The target is the response regulatory protein YpdB from Klebsiella pneumoniae, possibly just one domain of it: MNIYYAEAHEKMTFVYTRRESFVMPMNITEFCSKLPTAHFFRCHRSYCVNLSKIREIEPWFNNTYVLRLRDLEFQVPVSRSKVKEFRQLMNL

The starting design is an 85-residue minibinder: PSLEISNDFRLFKLHAEDILEDAKDDEKKGKVSKEQVEELLIIIKIFLELLEELIDSGFSPEAIQFFVSFFDYFLKYLLNDDDDD

Predicted complex (target, then binder):
């Protein structure tokens, strides 16, 4: 199963692949911590993204970024508090 | 659903929530008062309702982006947020 991103929903995490989604009975902090850090990044308090699925990194308001994913019409934000770490990770 | 317009609204809501969370953190550090955080919450709620109405009324993406840019600047001013842009 190839995960594209995860989204926080209260105490649960919705996990999205290219065609399907499923629900993990844990919060996103716990879920994201179980993922390989070489491939996944907690880009927002509500999102964890698979770095290999990023198609485009788009500058956004207030010196943040929006990530456009490959194969999906979904955009994931990089929050202000995560921007420095994201830039270092992506050599930006 | 119209993904482009829906994504823009969702992204703007997430951005406004980040600003609120930053303000709550600043409150814990004593940089802003509890009253300032409560005012910000009300203003964000009003902003999101107005933004939703603009989208529902069929305003152009350019007009919506201009409105959001103005509000983002206004929120930074209210929080006395230096050197972020």
């Amino acid at each position: 199963m190839n995960i594209y991103y995860a989204e926080a929903h209260e105490k649960m995490t919705f996990v999205y692949t290219r065609r399907e989604s499923f629900v993990m009975p844990m919060n996103i902090t716990e879920f994201c911590s179980k993922l390989p850090t070489a491939h996944f990044f907690r880009c927002h308090r509500s999102y964890c993204v698979n770095l290999s699925k990023i198609r485009e990194i788009e500058p956004w308001f207030n010196n943040t970024y929006v990530l456009r994913l490959r194969d999906l019409e979904f955009q994931v934000p990089v929050s202000r508090s995560k921007v420095k770490e994201f830039r270092q990770l992506m050599n930006l | 659903p119209s993904l482009e317009i829906s994504n823009d609204f969702r992204l703007f809501k997430l951005h406004a929530e980040d600003i609120l969370e930053d303000a709550k953190d600043d409150e814990k550090k004593g940089k802003v008062s509890k009253e300032q955080v409560e005012e910000l919450l009300i203003i964000i709620k009003i902003f999101l309702e107005l933004l939703e109405e603009l989208i529902d009324s069929g305003f152009s993406p350019e007009a919506i982006q201009f409105f959001v840019s103005f509000f983002d600047y206004f929120l930074k001013y209210l929080l006395n947020d230096d050197d972020d842009d």

The target site runs across strands carrying His44, Tyr47, Trp60, Phe61, Val66 and Pro77, and loops carrying Arg45, Asn62 and Glu73 through Gln75. All structures and binding outcomes here come from computer prediction, not measurement. Each mutant is compared with the baseline, the best design so far.

## Glu49, Asp56 and Val68

The starting design has no reliable docked position, so its contacts are unknown. What does E49A/D56A/V68M do in helices 2 and 3?

The mutant is predicted to bind more tightly and becomes the baseline. Met68 packs against the target's Phe61, while neither alanine makes a lasting contact. The longer nonpolar side chain may help, though its effect isn't isolated.

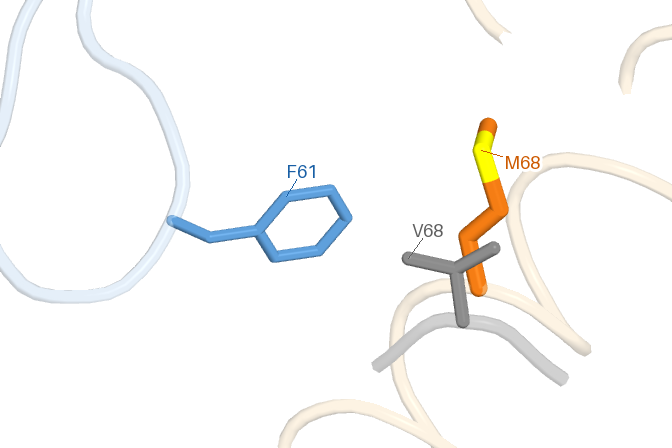
V68M beside target Phe61, with the old side chain gray, the new one orange and target residues blue. Here and below, any dashes link polar atoms that lie close in one sampled model; the text goes by what most predictions agree on, which may be fewer bonds.

## Phe12, Asp72 and Lys76

Binder Phe12 and Asp72 lie against the target's Phe61, and Lys76 against its Asn62. Can they take the polar substitutions F12D/D72H/K76S?

Predicted binding is far weaker, with no dependable pose. Putting a charge where one aromatic ring met another is a plausible cause.

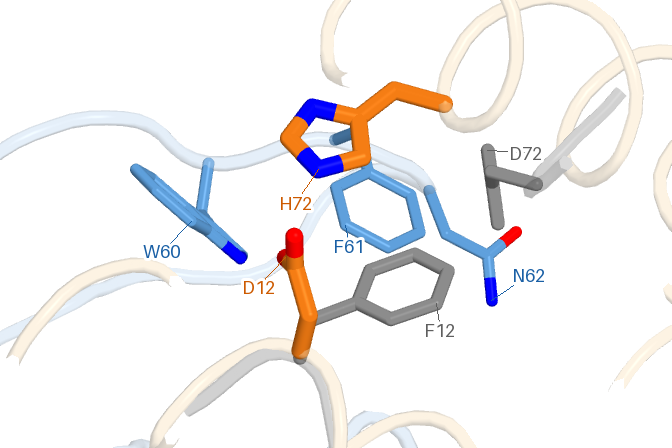
D72H and F12D with target Trp60, Phe61 and Asn62.

## Glu4, Asn7 and Asp72

Binder Glu4 forms a salt bridge with target Arg68, Asn7 hydrogen-bonds to the backbone of target Glu73, and Asp72 meets target Phe61. How does E4D/N7D/D72R fare?

It is predicted to bind much more weakly and has no clear placement. The shorter Asp4 may miss its partner, or the new charges may fit poorly.

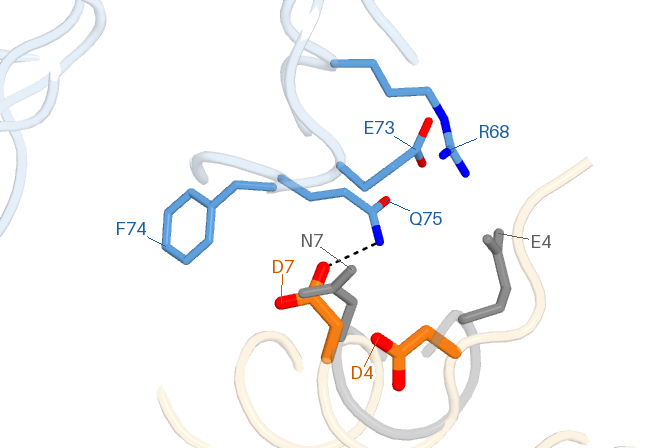
N7D and E4D near target Arg68, Glu73, Phe74 and Gln75.

## Leu11 and Leu14

In helix 1, Leu11 nestles among the target's Trp60, Val66, Gln75 and Pro77, and Leu14 rests on its Tyr47 and Pro77. What about L11E/L14F?

Binding is predicted to be far weaker, and the docking becomes uncertain. Burying glutamate in a largely nonpolar pocket is probably costly.

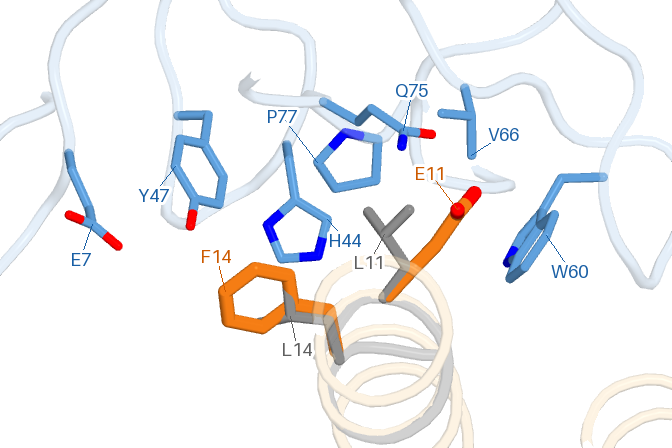
L11E and L14F, laid onto the baseline's pose, with target residues including Tyr47, Trp60, Val66 and Pro77.

## Leu3, Leu14 and Asp72

Binder Leu3 touches target Glu73, Leu14 target Tyr47 and Pro77, and Asp72 target Phe61. What happens with the all-hydrophobic changes L3I/L14F/D72F?

This mutant is predicted to bind much more weakly, without a trustworthy pose. Shape may matter more than added nonpolar surface.

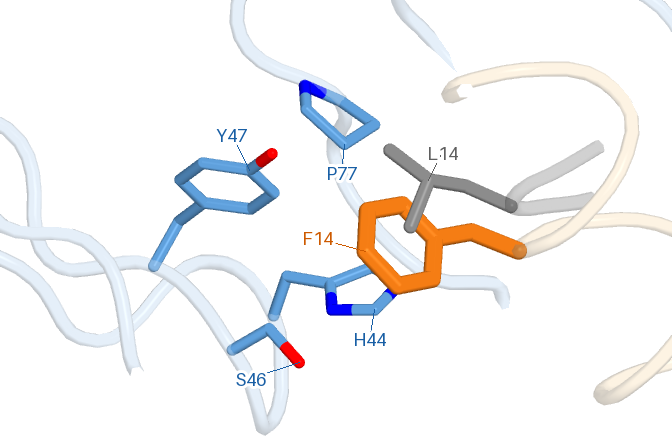
L14F with target His44, Ser46, Tyr47 and Pro77.

## Phe12

Binder Phe12 packs against target Phe61. Does F12L, which keeps the position nonpolar, do the same job?

The lone change gives far weaker predicted binding and no settled pose. Since aspartate here also appeared in an unsuccessful mutant, the position likely needs the ring's size or flat face.

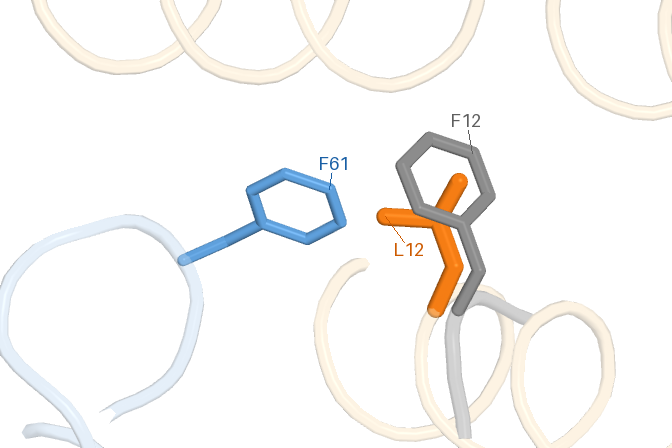
F12L beside target Phe61.

## Arg10, Leu14 and His15

Binder Arg10 hydrogen-bonds to the target's Tyr47 and Gln75 backbone and leans on its Phe74. Leu14 meets target Tyr47 and Pro77, and His15 target Phe61. What does R10S/L14F/H15F bring?

The mutant is predicted to bind far more weakly, with no convincing placement. Serine is probably too short for arginine's contacts. L14F has also featured in three steep drops, though never alone.

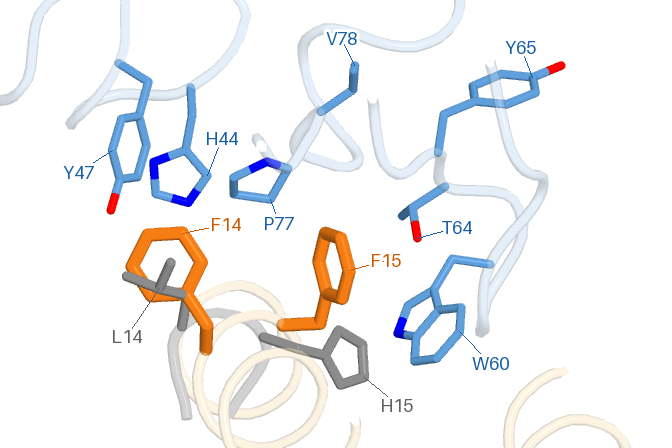
H15F and L14F with target residues including His44, Tyr47, Trp60 and Pro77.

## Glu21

Glu21, in helix 1, only grazes the target's Arg45. What follows from reversing its charge with E21R?

The mutant is predicted to bind more tightly and is the new baseline. Arg21 packs against target Arg45 despite their like charges, and binder Asp18 loses its salt bridge to that residue. Arginines can stack, but these contacts don't readily explain the gain.

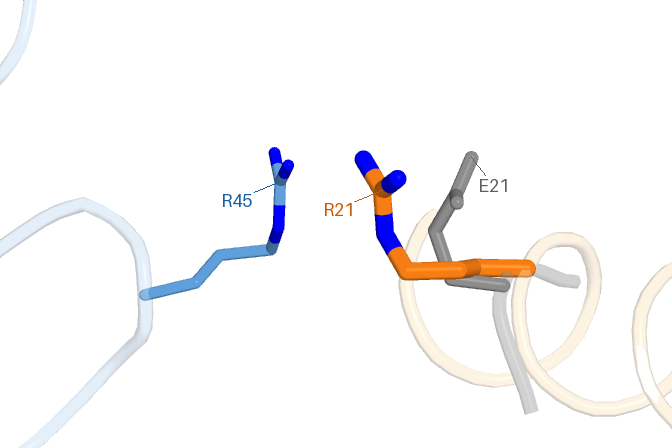
E21R beside target Arg45.

## His15 and Gln65

His15 in helix 1 rests on target Phe61, which Gln65 in helix 3 just brushes. How does H15G/Q65R compare?

Tighter binding is predicted, and both changes are kept. Gly15 has no steady contact, while Arg65 pairs with target Glu58 and lies on Trp60, albeit near the target's positive Arg68. Binder Ile19 now packs against target Asn62, and Asp72 hydrogen-bonds to that residue's backbone. The salt bridge, the room left by histidine, or both could be responsible.

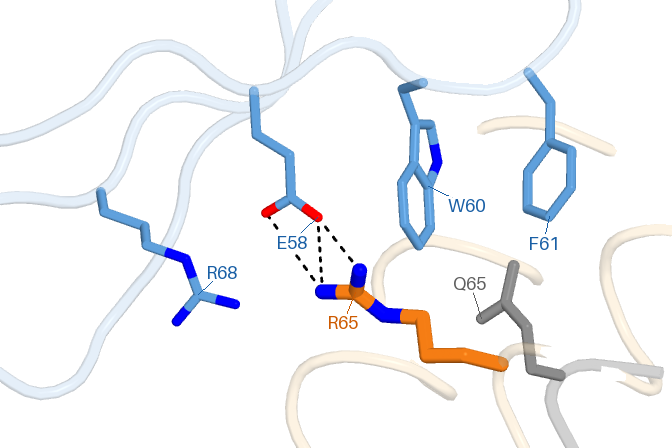
Q65R with target Glu58, Trp60, Phe61 and Arg68.

## Asp8, Arg10 and Ser69

Binder Asp8 skims target Trp60 and Gln75, and Ser69 skims target Phe61. Arg10 holds the target's Tyr47, Phe74 and Gln75. Where does D8I/R10K/S69Y lead?

It is predicted to bind much more weakly. Lys10 keeps the Phe74 contact and gains a salt bridge to target Glu7, but loses both of arginine's hydrogen bonds, a likely cost. Ile8 hardly reaches target Trp60, binder Arg65 comes off it, and Tyr69 finds no regular partner.

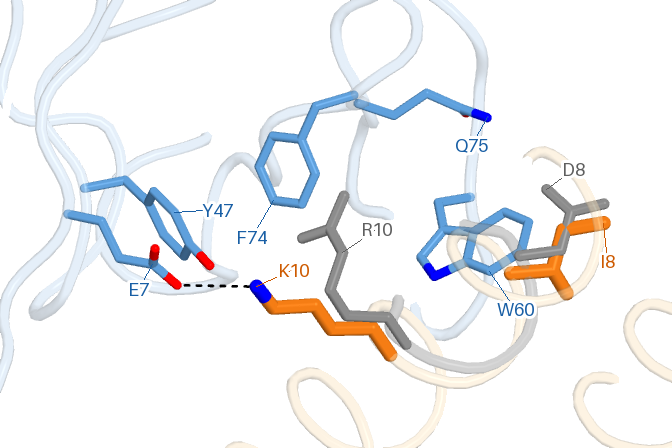
R10K and D8I with target Glu7, Tyr47, Trp60, Phe74 and Gln75.

## Glu4, Asn7 and Met68

Binder Glu4 now only brushes target Arg68, Asn7 bonds to the backbone of target Glu73, and Met68 sits on target Phe61. What is the effect of E4V/N7F/M68N?

Predicted binding is far weaker, with no reliable pose. Phenylalanine cannot make the side-chain hydrogen bond, and asparagine is likely a poor substitute for methionine against a ring.

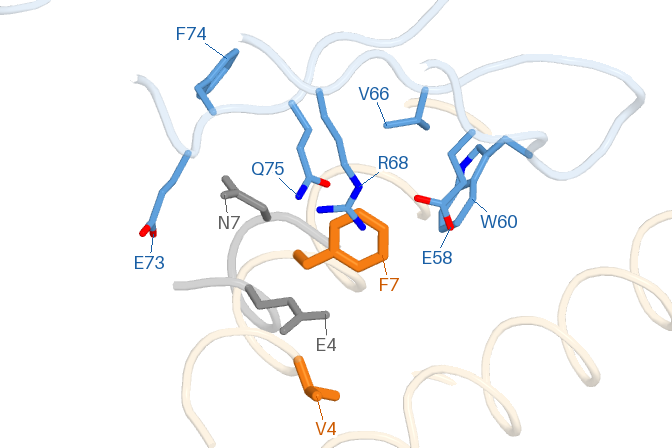
N7F and E4V with target residues including Arg68, Glu73, Phe74 and Gln75.

## Leu11

Binder Leu11 occupies the pocket of target Trp60, Val66, Gln75 and Pro77. How does the larger side chain of L11F suit it?

The mutant is predicted to bind far more weakly. Phe11 touches all four and target Val76 too, but binder Asn7 and Arg10 lose their hydrogen bonds to the target backbone, and Leu3 leaves target Glu73. The ring seems to wedge helix 1 away.

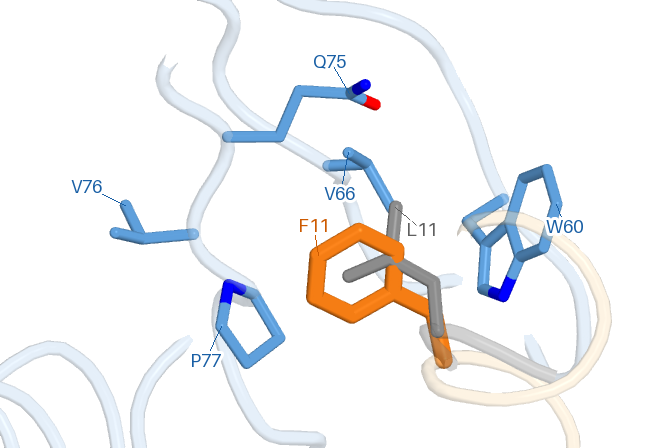
L11F among target Trp60, Val66, Gln75, Val76 and Pro77.

## Arg10, Leu14 and Asp18

Binder Arg10 engages target Tyr47, Phe74 and Gln75, Leu14 now lightly touches target Tyr47 and Pro77, and Asp18 packs and hydrogen-bonds with target His44. What comes of R10D/L14N/D18E?

Much weaker binding is predicted, and no pose stands out. Losing Arg10 is again a suspect, although a polar residue at 14 or a longer acid at 18 may contribute.

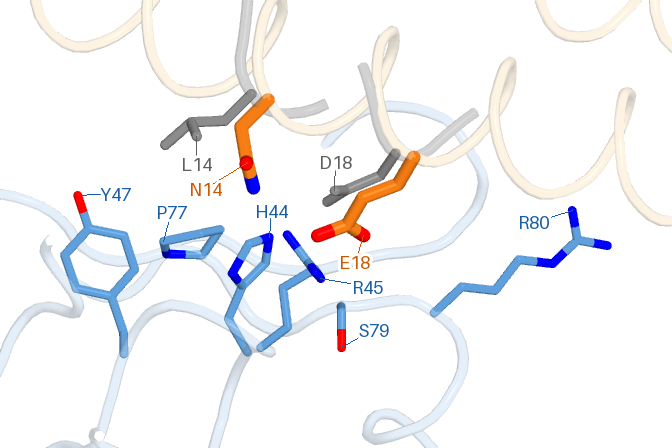
D18E and L14N, laid onto the baseline's pose, with target residues including His44, Arg45, Tyr47 and Pro77.

## Asn7 and Met68

Binder Asn7 bonds to the backbone of target Glu73, and Met68 contacts target Phe61. What changes with N7E/M68I?

This mutant is predicted to bind more tightly and takes over as the baseline. Glu7 hydrogen-bonds to the backbone of target Gln75 instead, and Ile68 packs against both Trp60 and Phe61 of the target. Either glutamate's reach or isoleucine's branched shape could account for the gain.

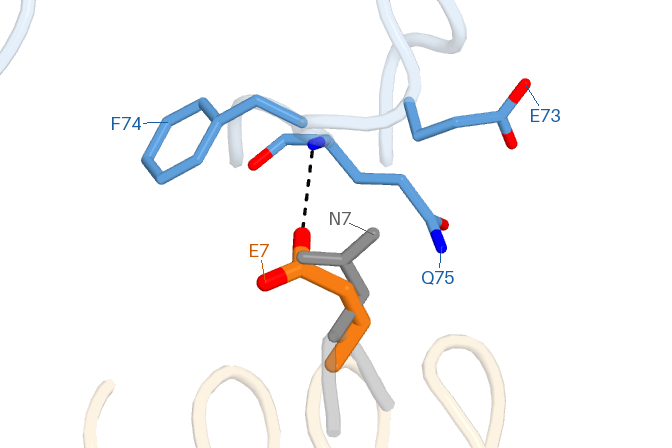
N7E with target Glu73, Phe74 and Gln75.

## Glu35

Glu35, in helix 2, has no consistent contact with the target. Does E35A matter?

Predicted binding is about the same, so the baseline stays. Ala35 makes no lasting contact either, as befits a position away from the interface.

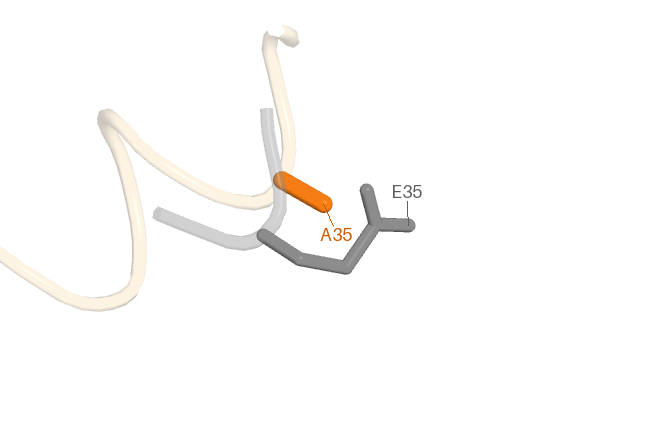
E35A, with no target residue close enough to draw.

## Leu11 and Arg65

Binder Leu11 fills its pocket, while Arg65 pairs with target Glu58 and lies on Trp60. How does L11V/R65L do?

It is predicted to bind far more weakly. Val11 no longer reaches target Pro77, Leu65 keeps Trp60 but cannot form the salt bridge, and binder Leu75 parts from target Asn62. New contacts from binder Glu7 and Asp8 to target Gln75 apparently don't compensate.

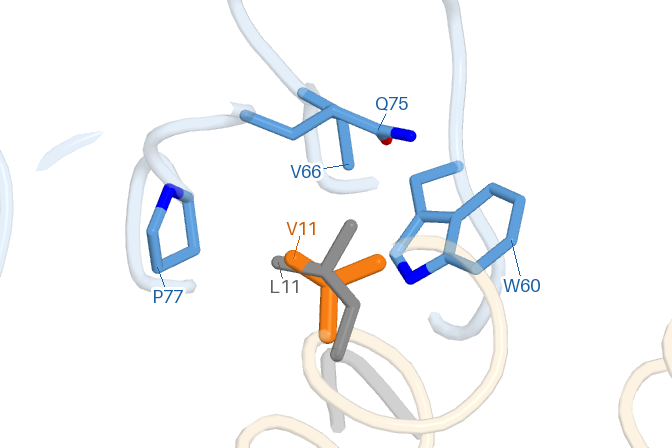
L11V among target Trp60, Val66, Gln75 and Pro77.

## Asp8, Leu14 and Leu54

Binder Asp8 now packs against target Trp60, Leu14 grazes target Tyr47 and Pro77, and Leu54 in helix 2 has no steady partner. What does D8I/L14I/L54M do?

The mutant is predicted to bind more tightly, and all three changes stay. Ile14 settles against target His44 and Pro77, the likeliest benefit, since Ile8 only skims target Trp60 and Met54 holds no contact. The gain comes even though binder Glu4 loses a salt bridge to target Arg68 and binder Arg65 leaves Trp60.

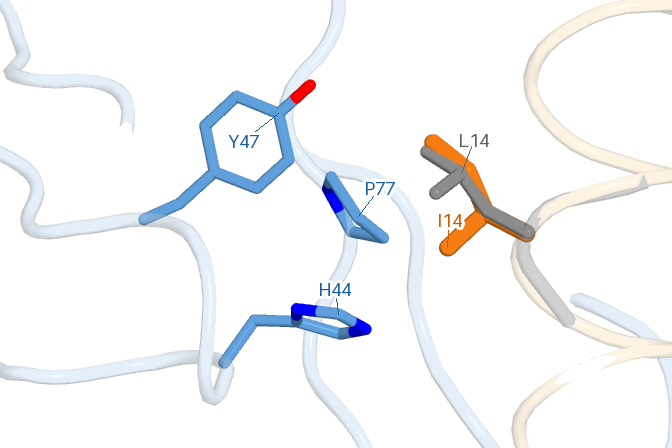
L14I with target His44, Tyr47 and Pro77.

## What the target wants

That mutant is the best overall, predicted to bind far more tightly than the start, with a confidently modelled interface: PSLEISEIFRLFKIGAEDILRDAKDDEKKGKVSKEQVEELLIIIKIFLALLEEMIASGFSPEAIRFFISFFDYFLKYLLNDDDDD

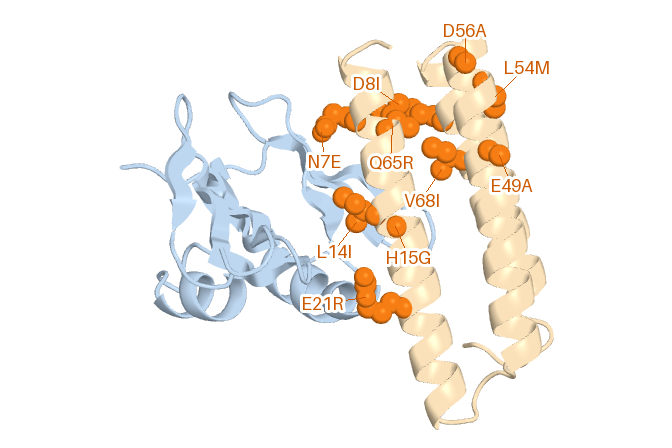
The final complex, with the target pale blue, the binder pale orange and side chains that differ from the start as orange spheres.

The predictions favor a closely fitted helix 1. Single changes give the firmest evidence: leucine over phenylalanine at 11 in the pocket beside target Trp60, phenylalanine over leucine at 12 against target Phe61, and, less explicably, arginine over glutamate at 21 beside target Arg45.

Combined changes suggest the rest. Position 10 favors arginine, which reaches target Tyr47, Phe74 and Gln75, and position 14 a medium aliphatic side chain such as isoleucine. Binder Glu7 and Asp18 supply hydrogen bonds to the target's Gln75 backbone and His44. From helix 3, Arg65 pairs with target Glu58, while Ile68, Phe71, Asp72 and Leu75, joined by helix 1's Ile19, cover the target's Trp60 to Asn62.

The predictions argue against charge or a change of size at 11, losing the ring at 12, a ring at 14, and replacing Arg10, even with lysine. Extra contacts at one position seem to be worth little if they cost the hydrogen bonds nearby.